User: The target is a DUF3108 domain-containing protein from Alphaproteobacteria.

Target sequence: MKRLMISAAVLPFLAGSALATDFAPQSGSVIAFDVMRGDSPMGTHTITFERDGDRLVATTDVDLRVSFGPVTFFRYEHEAREVWMGDRLVSFSSETLKDGNDLEVAAERAGDELAIDGMTYEEEPVSLTLPATLALSSHWRGYDPEASVIFNTETGQEMEVEIEEVGTETITVMGREIEARRIRMAGSLTVDLWYGPDDEWVKCAFEARGETITYVRRDA

Starting minibinder: SPDTEEERRKMLKHMLWLATSALDILTNYERKYLKAGGDDEAKLAAIRQMKAMTAEMIEEIKKALA

This is the structural model for those sequences.
Amino acid sequence: MKRLMISAAVLPFLAGSALATDFAPQSGSVIAFDVMRGDSPMGTHTITFERDGDRLVATTDVDLRVSFGPVTFFRYEHEAREVWMGDRLVSFSSETLKDGNDLEVAAERAGDELAIDGMTYEEEPVSLTLPATLALSSHWRGYDPEASVIFNTETGQEMEVEIEEVGTETITVMGREIEARRIRMAGSLTVDLWYGPDDEWVKCAFEARGETITYVRRDA
Amino acid sequence: SPDTEEERRKMLKHMLWLATSALDILTNYERKYLKAGGDDEAKLAAIRQMKAMTAEMIEEIKKALA
Repeated sequence: MKRLMISAAVLPFLAGSALATDFAPQSGSVIAFDVMRGDSPMGTHTITFERDGDRLVATTDVDLRVSFGPVTFFRYEHEAREVWMGDRLVSFSSETLKDGNDLEVAAERAGDELAIDGMTYEEEPVSLTLPATLALSSHWRGYDPEASVIFNTETGQEMEVEIEEVGTETITVMGREIEARRIRMAGSLTVDLWYGPDDEWVKCAFEARGETITYVRRDA
Repeated sequence: SPDTEEERRKMLKHMLWLATSALDILTNYERKYLKAGGDDEAKLAAIRQMKAMTAEMIEEIKKALA
């Protein structure tokens, strides 16, 4: 299915570039989601891009809460900054506030490795070194379906995953029907991810606490 | 009625979300208290009892949603 779209019109193009991800955000681009708990809004997930030549900075802001009347019973905040030079991650930082825990990650590239000061979900500091080529769990760059380990942006540690290509389907994004490629990433949590034209991240869904959590794209 | 059953299930899902968060918060608090050298036996016993009650509540809510 996927190869039919490129076989007739893009054979010379395929020989040169068809295996790379096509998502290349322009400076000032925004990927913005409303995060839904069932049919109830629970917050926002936003990625903002700033580009200067080969340097790209992706800034992620997540603010989720569950309230009942005037009382908030769940709060999740995540801020992250990714600095890329071409396809190479230069540095990463994040802070995650989740149900009374405060996790911080700082990572710097040193050659083919990342030197990481991270933290377990129990707030235990860890220092480690990982391959600099691991995909980040920020989702916007997509994933190699053969990947079995990714970089957890909340802790700075490895996260074992199994990635299934579910297929291509038509979905509605911001009032328009588009074709999207769906993958399923299974780990400690199973997350479905949808990538539209040019491999832009357009939807996410998973089960949590008896409810479906869905990311719905919105205009920024 | 269908609307009443839908309202009941929606409330139960809210309660499940809240109870799960409460259990996580209690678990994190106990761990931090012990790591900091906390040794108040009465406080630890009270925290552990609240965790057990919350865990039982979670299981009852799950049964009701089944």

Every structure and effect discussed comes from computer prediction rather than measurement.

What do the binder mutations H14Y and S21W do together?

Reply: They are expected to hurt, so the starting design remains the incumbent. On the binder's first helix, His14 hydrogen-bonds to target Arg37 and rests against Phe68, while Ser21 hydrogen-bonds to target Arg209. The larger rings may not fit, but the variant cannot be placed reliably, and neither mutation can be singled out.

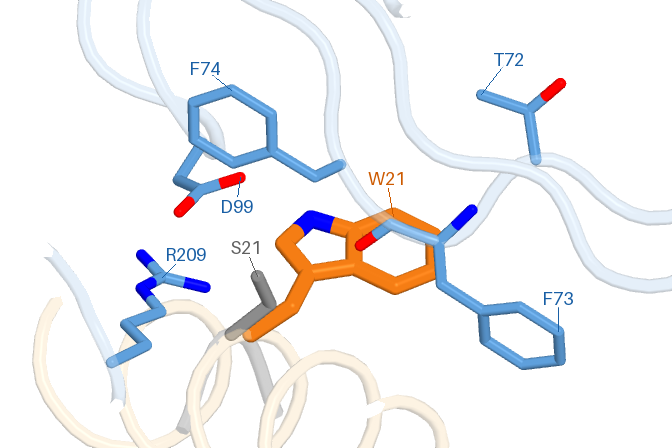
S21W overlaid on the earlier pose, with the old side chain gray, the new one orange, and target residues including Phe73 and Arg209 blue. The close-ups each come from a single predicted structure, whose polar contacts are dashed; a bond that most other predictions lack is treated as absent in the text.

User: What about W17F?

Reply: It comes out ahead in the prediction and becomes the incumbent. Binder Trp17 lies against target Arg37, Met42, Val66, Phe74, Ala208, Arg209 and Ile213. Phe17 gives up Met42, Ala208 and Ile213, adds Glu211, and keeps a backbone hydrogen bond with Arg209. Binder Leu16, Leu18 and Ser21 gain contacts with target Gly210, Phe68 and Phe73, respectively, while Ile25 leaves target Asp99. The smaller ring may let the helix settle more snugly.

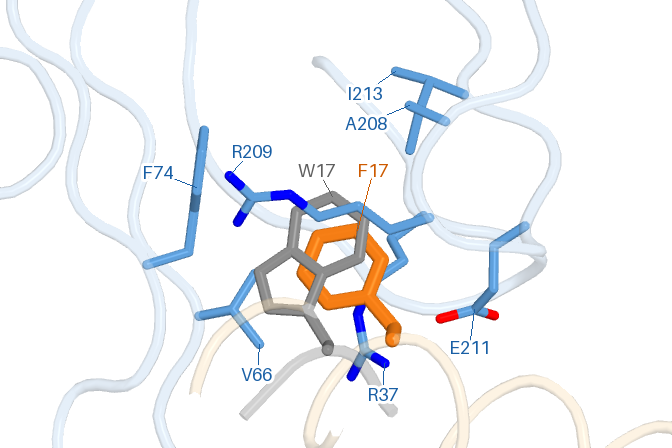
W17F among target Arg37, Val66, Phe74 and Arg209.

User: And F17L at the same position?

Reply: The calculation strongly disfavors it, so Phe17 stays. No dependable bound arrangement emerges. Leucine is still hydrophobic, which suggests that the site around target Val66 and Phe74 also needs the broad, flat face of a ring.

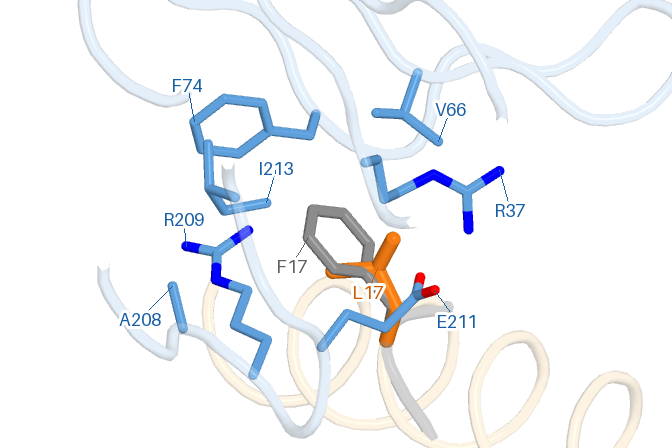
F17L overlaid on the earlier pose, near target Val66, Phe74 and Arg209.

User: How does F17N with K32N fare?

Reply: The pair is predicted to be very damaging, and its placement is uncertain. Binder position 17 trades its ring for a small polar amide. Farther along the helix, Lys32 forms a salt bridge with target Glu123 and hydrogen-bonds to Asn101 and the Gly100 backbone. Asparagine lacks that charge and reach, so either mutation could contribute.

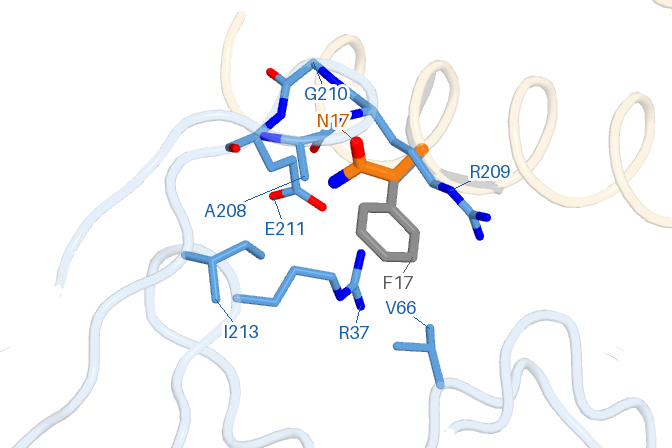
F17N overlaid on the earlier pose, near target Arg37, Val66 and Arg209.

User: What does H14E do alone?

Reply: It comes out behind in the prediction. Binder His14 hydrogen-bonds to target Arg37, and glutamate might seem a natural partner for arginine. Repulsion from nearby target Glu211 is possible, but without a trustworthy model of the complex, the contacts leave the result unexplained.

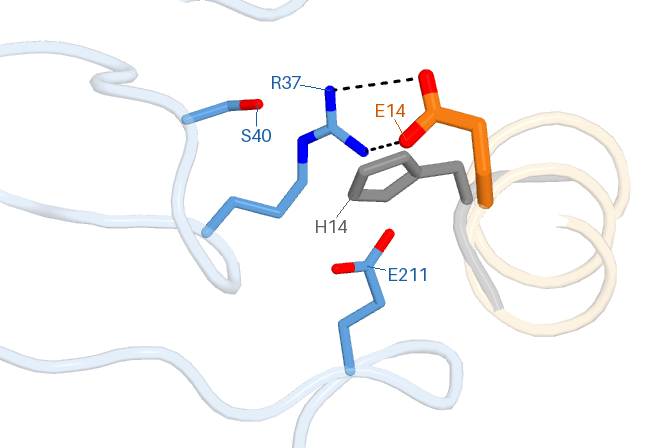
H14E beside target Arg37, Ser40 and Glu211.

User: Suppose H14N is combined with F17D.

Reply: That is expected to hurt badly, and the binder finds no convincing position. Aspartate would put a charge where binder Phe17 meets target Val66 and Phe74, a probably costly burial. Asn14 may also alter the hydrogen bond to target Arg37, though its share is unknown.

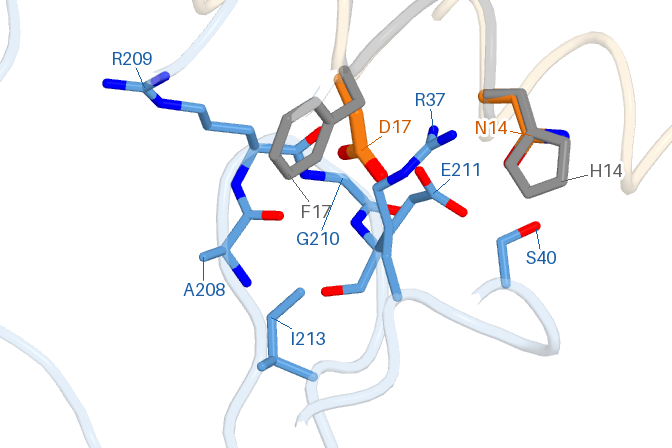
F17D and H14N overlaid on the earlier pose, near target Arg37, Arg209 and Glu211.

User: What happens with L18M and K35Y?

Reply: This variant falls far behind in the prediction, with its contacts unresolved. In the incumbent, Leu18 nestles against target Phe68 and Phe73, and Lys35 pairs with target Glu124. Flexible methionine may fit those rings less well, and tyrosine cannot supply the salt bridge.

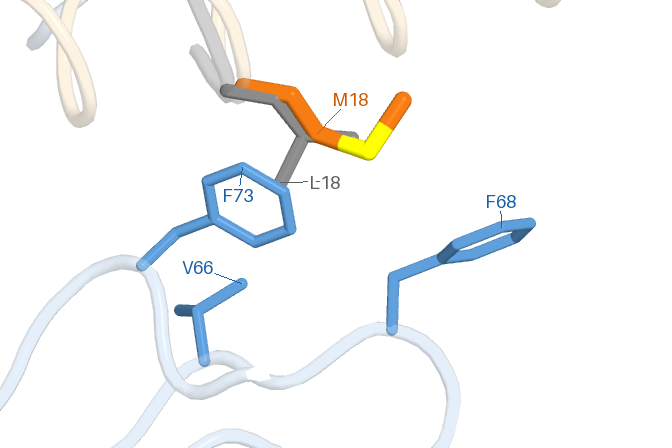
L18M beside target Val66, Phe68 and Phe73.

User: And T20D with N28E?

Reply: They are heavily disfavored by the calculation, which gives no reliable geometry. Binder Thr20 leans on target Arg209, while Asn28 only grazes target Asp99 and Asn101. Two more acids flanking binder Asp24, already close to Asp99, may concentrate too much negative charge.

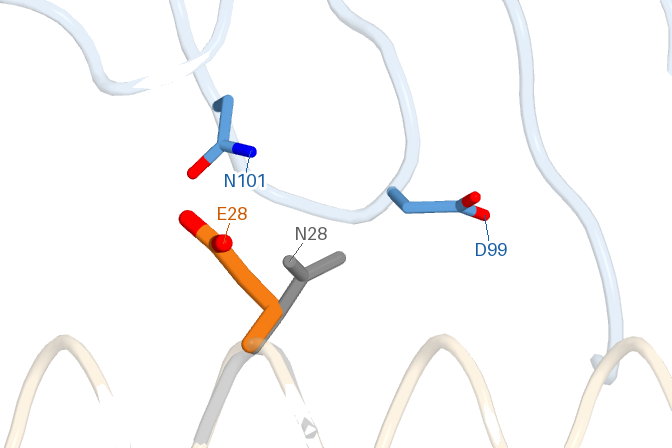
N28E overlaid on the earlier pose, near target Asp99 and Asn101.

User: What does S21W do by itself?

Reply: It is predicted to be severely damaging. Binder Ser21 fits against target Phe73 while hydrogen-bonding to Arg209. Tryptophan removes the hydroxyl and probably crowds that space, although the variant's placement is too uncertain to show this.

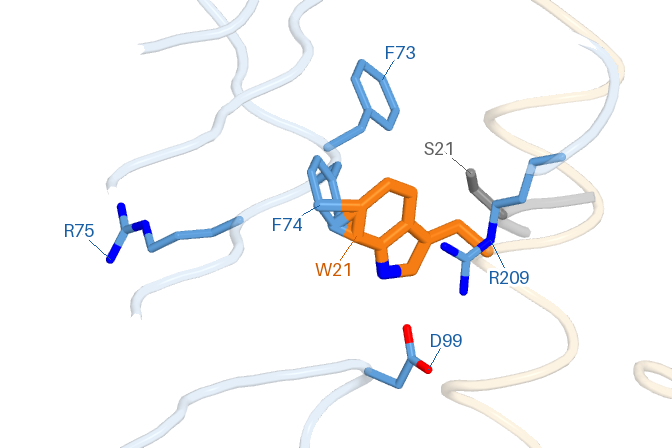
S21W among target Phe73, Phe74, Asp99 and Arg209.

User: How about H14S with I25L?

Reply: The pair is predicted to be advantageous, and both mutations join Phe17 in the incumbent. Binder Ser14 keeps the hydrogen bond to target Arg37, and Leu25 touches target Phe73 as isoleucine does. Binder Arg31 also gains a hydrogen bond to the backbone of target Glu122. A subtly better fit seems plausible, but neither mutation can take the credit alone.

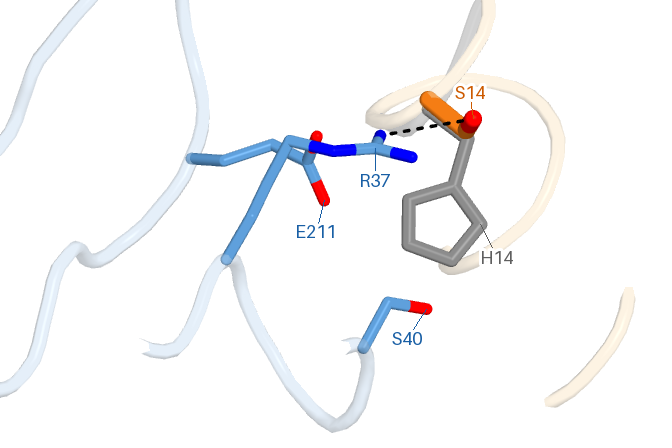
H14S beside target Arg37, Ser40 and Glu211.

User: What is the effect of D24I?

Reply: On this incumbent, it is expected to hurt greatly. Binder Asp24 has mixed surroundings, forming a salt bridge with target Arg209 while sitting near the like charge of Asp99. Isoleucine removes both attraction and repulsion. With no credible bound structure, the contacts do not settle why the variant suffers.

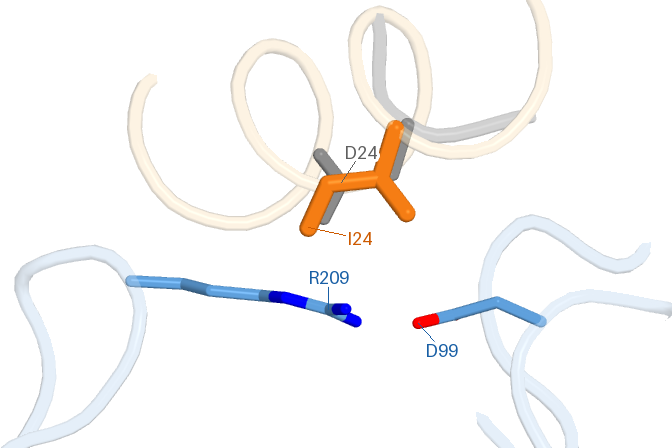
D24I overlaid on the earlier pose, near target Asp99 and Arg209.

User: What about N28S together with K32M?

Reply: They come out far behind in the prediction. Binder Ser28 keeps the hydrogen bond to the backbone of target Asp99 and adds one to Asn101. Met32, however, only brushes target Gly100, losing lysine's hydrogen bond there and its salt bridge with Glu123. Those losses are the likelier cause, though the mutations are not separated.

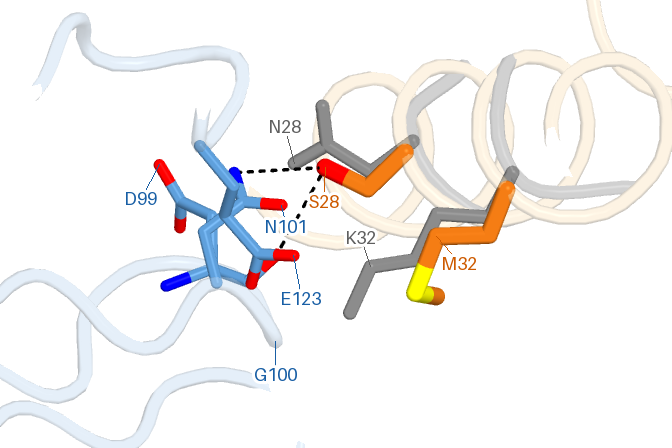
N28S and K32M beside target Asp99, Gly100, Asn101 and Glu123.

User: And S21F with R31N?

Reply: The calculation strongly disfavors this variant and cannot position it with confidence. Phenylalanine, like tryptophan, may be too bulky where binder Ser21 meets target Phe73 and Arg209. Binder Arg31 reaches target Asn101 and Glu122, which the shorter asparagine may fail to do.

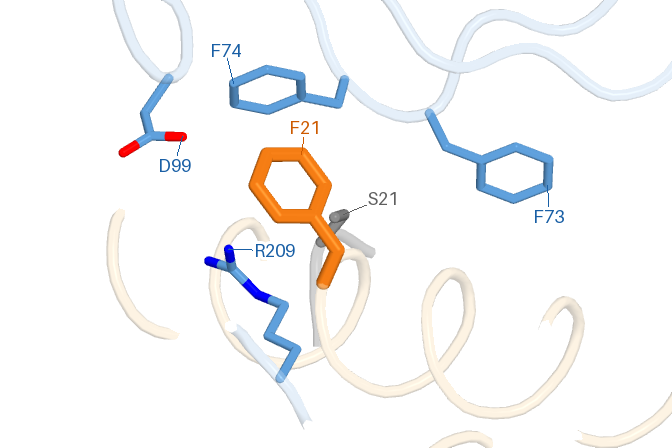
S21F among target Phe73, Phe74, Asp99 and Arg209.

User: What happens when D3L accompanies D24I?

Reply: Together they are expected to help greatly, and both enter the incumbent. Binder Ile24 now rests against target Asp99, giving up the Arg209 salt bridge but removing the close pair of acids. Position 3 lies in a binder loop and makes no lasting target contact as either residue. Since D24I alone is strongly disfavored on the same background, D3L makes the difference here, for reasons the contacts do not reveal. Its effect alone is unknown.

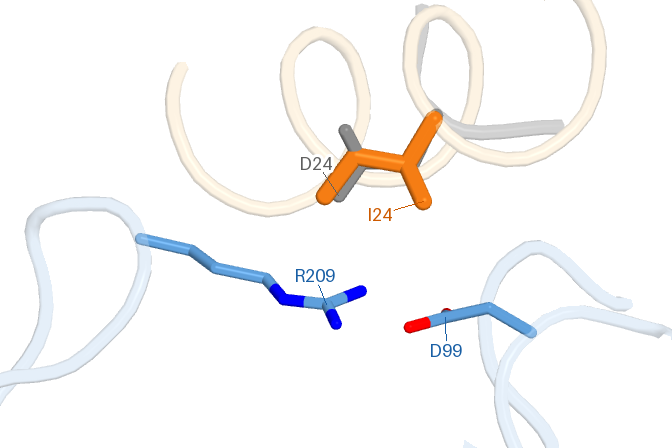
D24I beside target Asp99 and Arg209.

User: How do F17W and K32H fare?

Reply: They are predicted to be highly damaging. Binder Trp17 adds contacts with target Met42, Ala208 and Ile213 but loses the backbone hydrogen bond with Arg209. Binder Ser14 also lets go of target Arg37, and Ala22 and Leu25 leave target Phe73, suggesting that the larger ring displaces the helix. His32 replaces lysine's salt bridge and Gly100 bond with hydrogen bonds to target Asn101 and Glu123, while binder Arg31 takes up a salt bridge with Glu123. Either mutation may contribute.

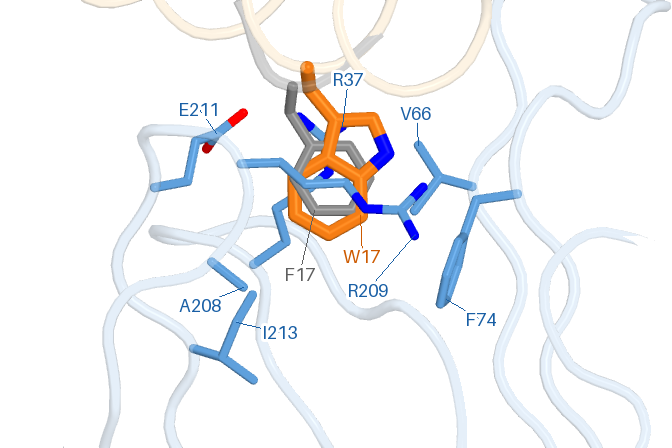
F17W among target Arg37, Val66, Phe74, Arg209 and Ile213.

User: What about A22G with K35R?

Reply: The variant lands far behind in the prediction, without a well-defined binding mode. Glycine removes the methyl group that binder Ala22 sets against target Phe73 and may loosen the helix. Arginine keeps the charge of binder Lys35 but could meet target Glu124 differently.

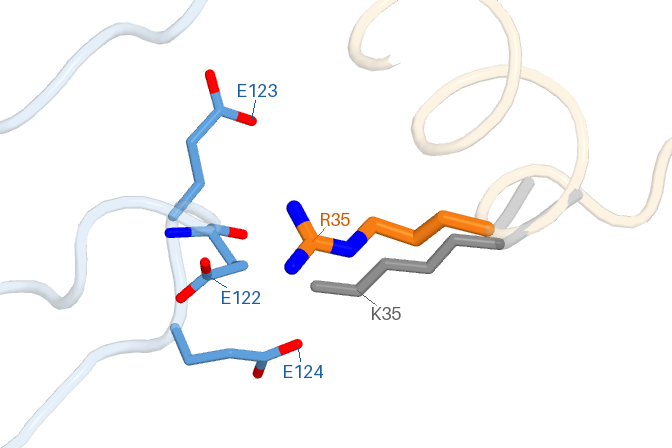
K35R overlaid on the earlier pose, near target Glu122, Glu123 and Glu124.

User: Which design is best overall?

Reply: The incumbent carrying D3L, H14S, W17F, D24I and I25L comes out far ahead of the start, with a confidently predicted interface.

Its sequence: SPLTEEERRKMLKSMLFLATSALILLTNYERKYLKAGGDDEAKLAAIRQMKAMTAEMIEEIKKALA

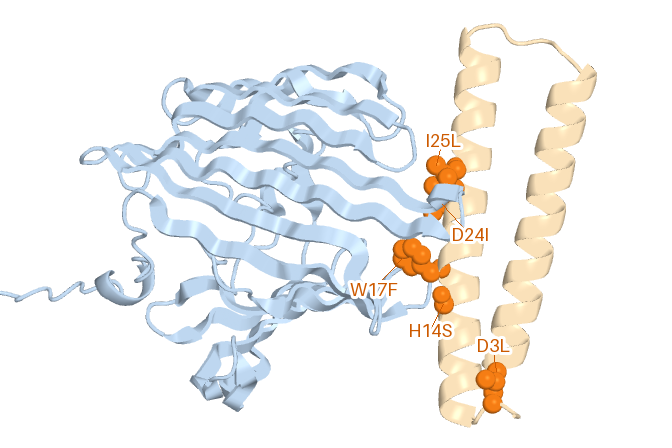
The whole final complex, with the target pale blue, the binder pale orange and side chains that differ from the start as orange spheres.

User: What does this target want from a binder?

Reply: The predictions favor a helix that sets Phe17 against target Arg37, Val66, Phe74 and Arg209, with a small Ser21 hydrogen-bonding to Arg209. In the best design, nonpolar Leu18, Ala22 and Leu25 gather around target Phe73, and a neutral, polar Ser14 bonds to target Arg37. Ile24 is favored only alongside Leu3.

Polar contacts complete that interface. Binder Asn28 and Arg31 hydrogen-bond to the target's Asp99 backbone and Asn101, while Lys10, Lys32 and Lys35 pair with target Asp39, Glu123 and Glu124, though no variant isolates their contributions.

The predictions argue against leucine or tryptophan at binder position 17, bulk at 21 and glutamate at 14. Less directly, paired mutations caution against polar residues at 17, acids at 20 and 28, glycine at 22, and replacing Lys32 or Lys35.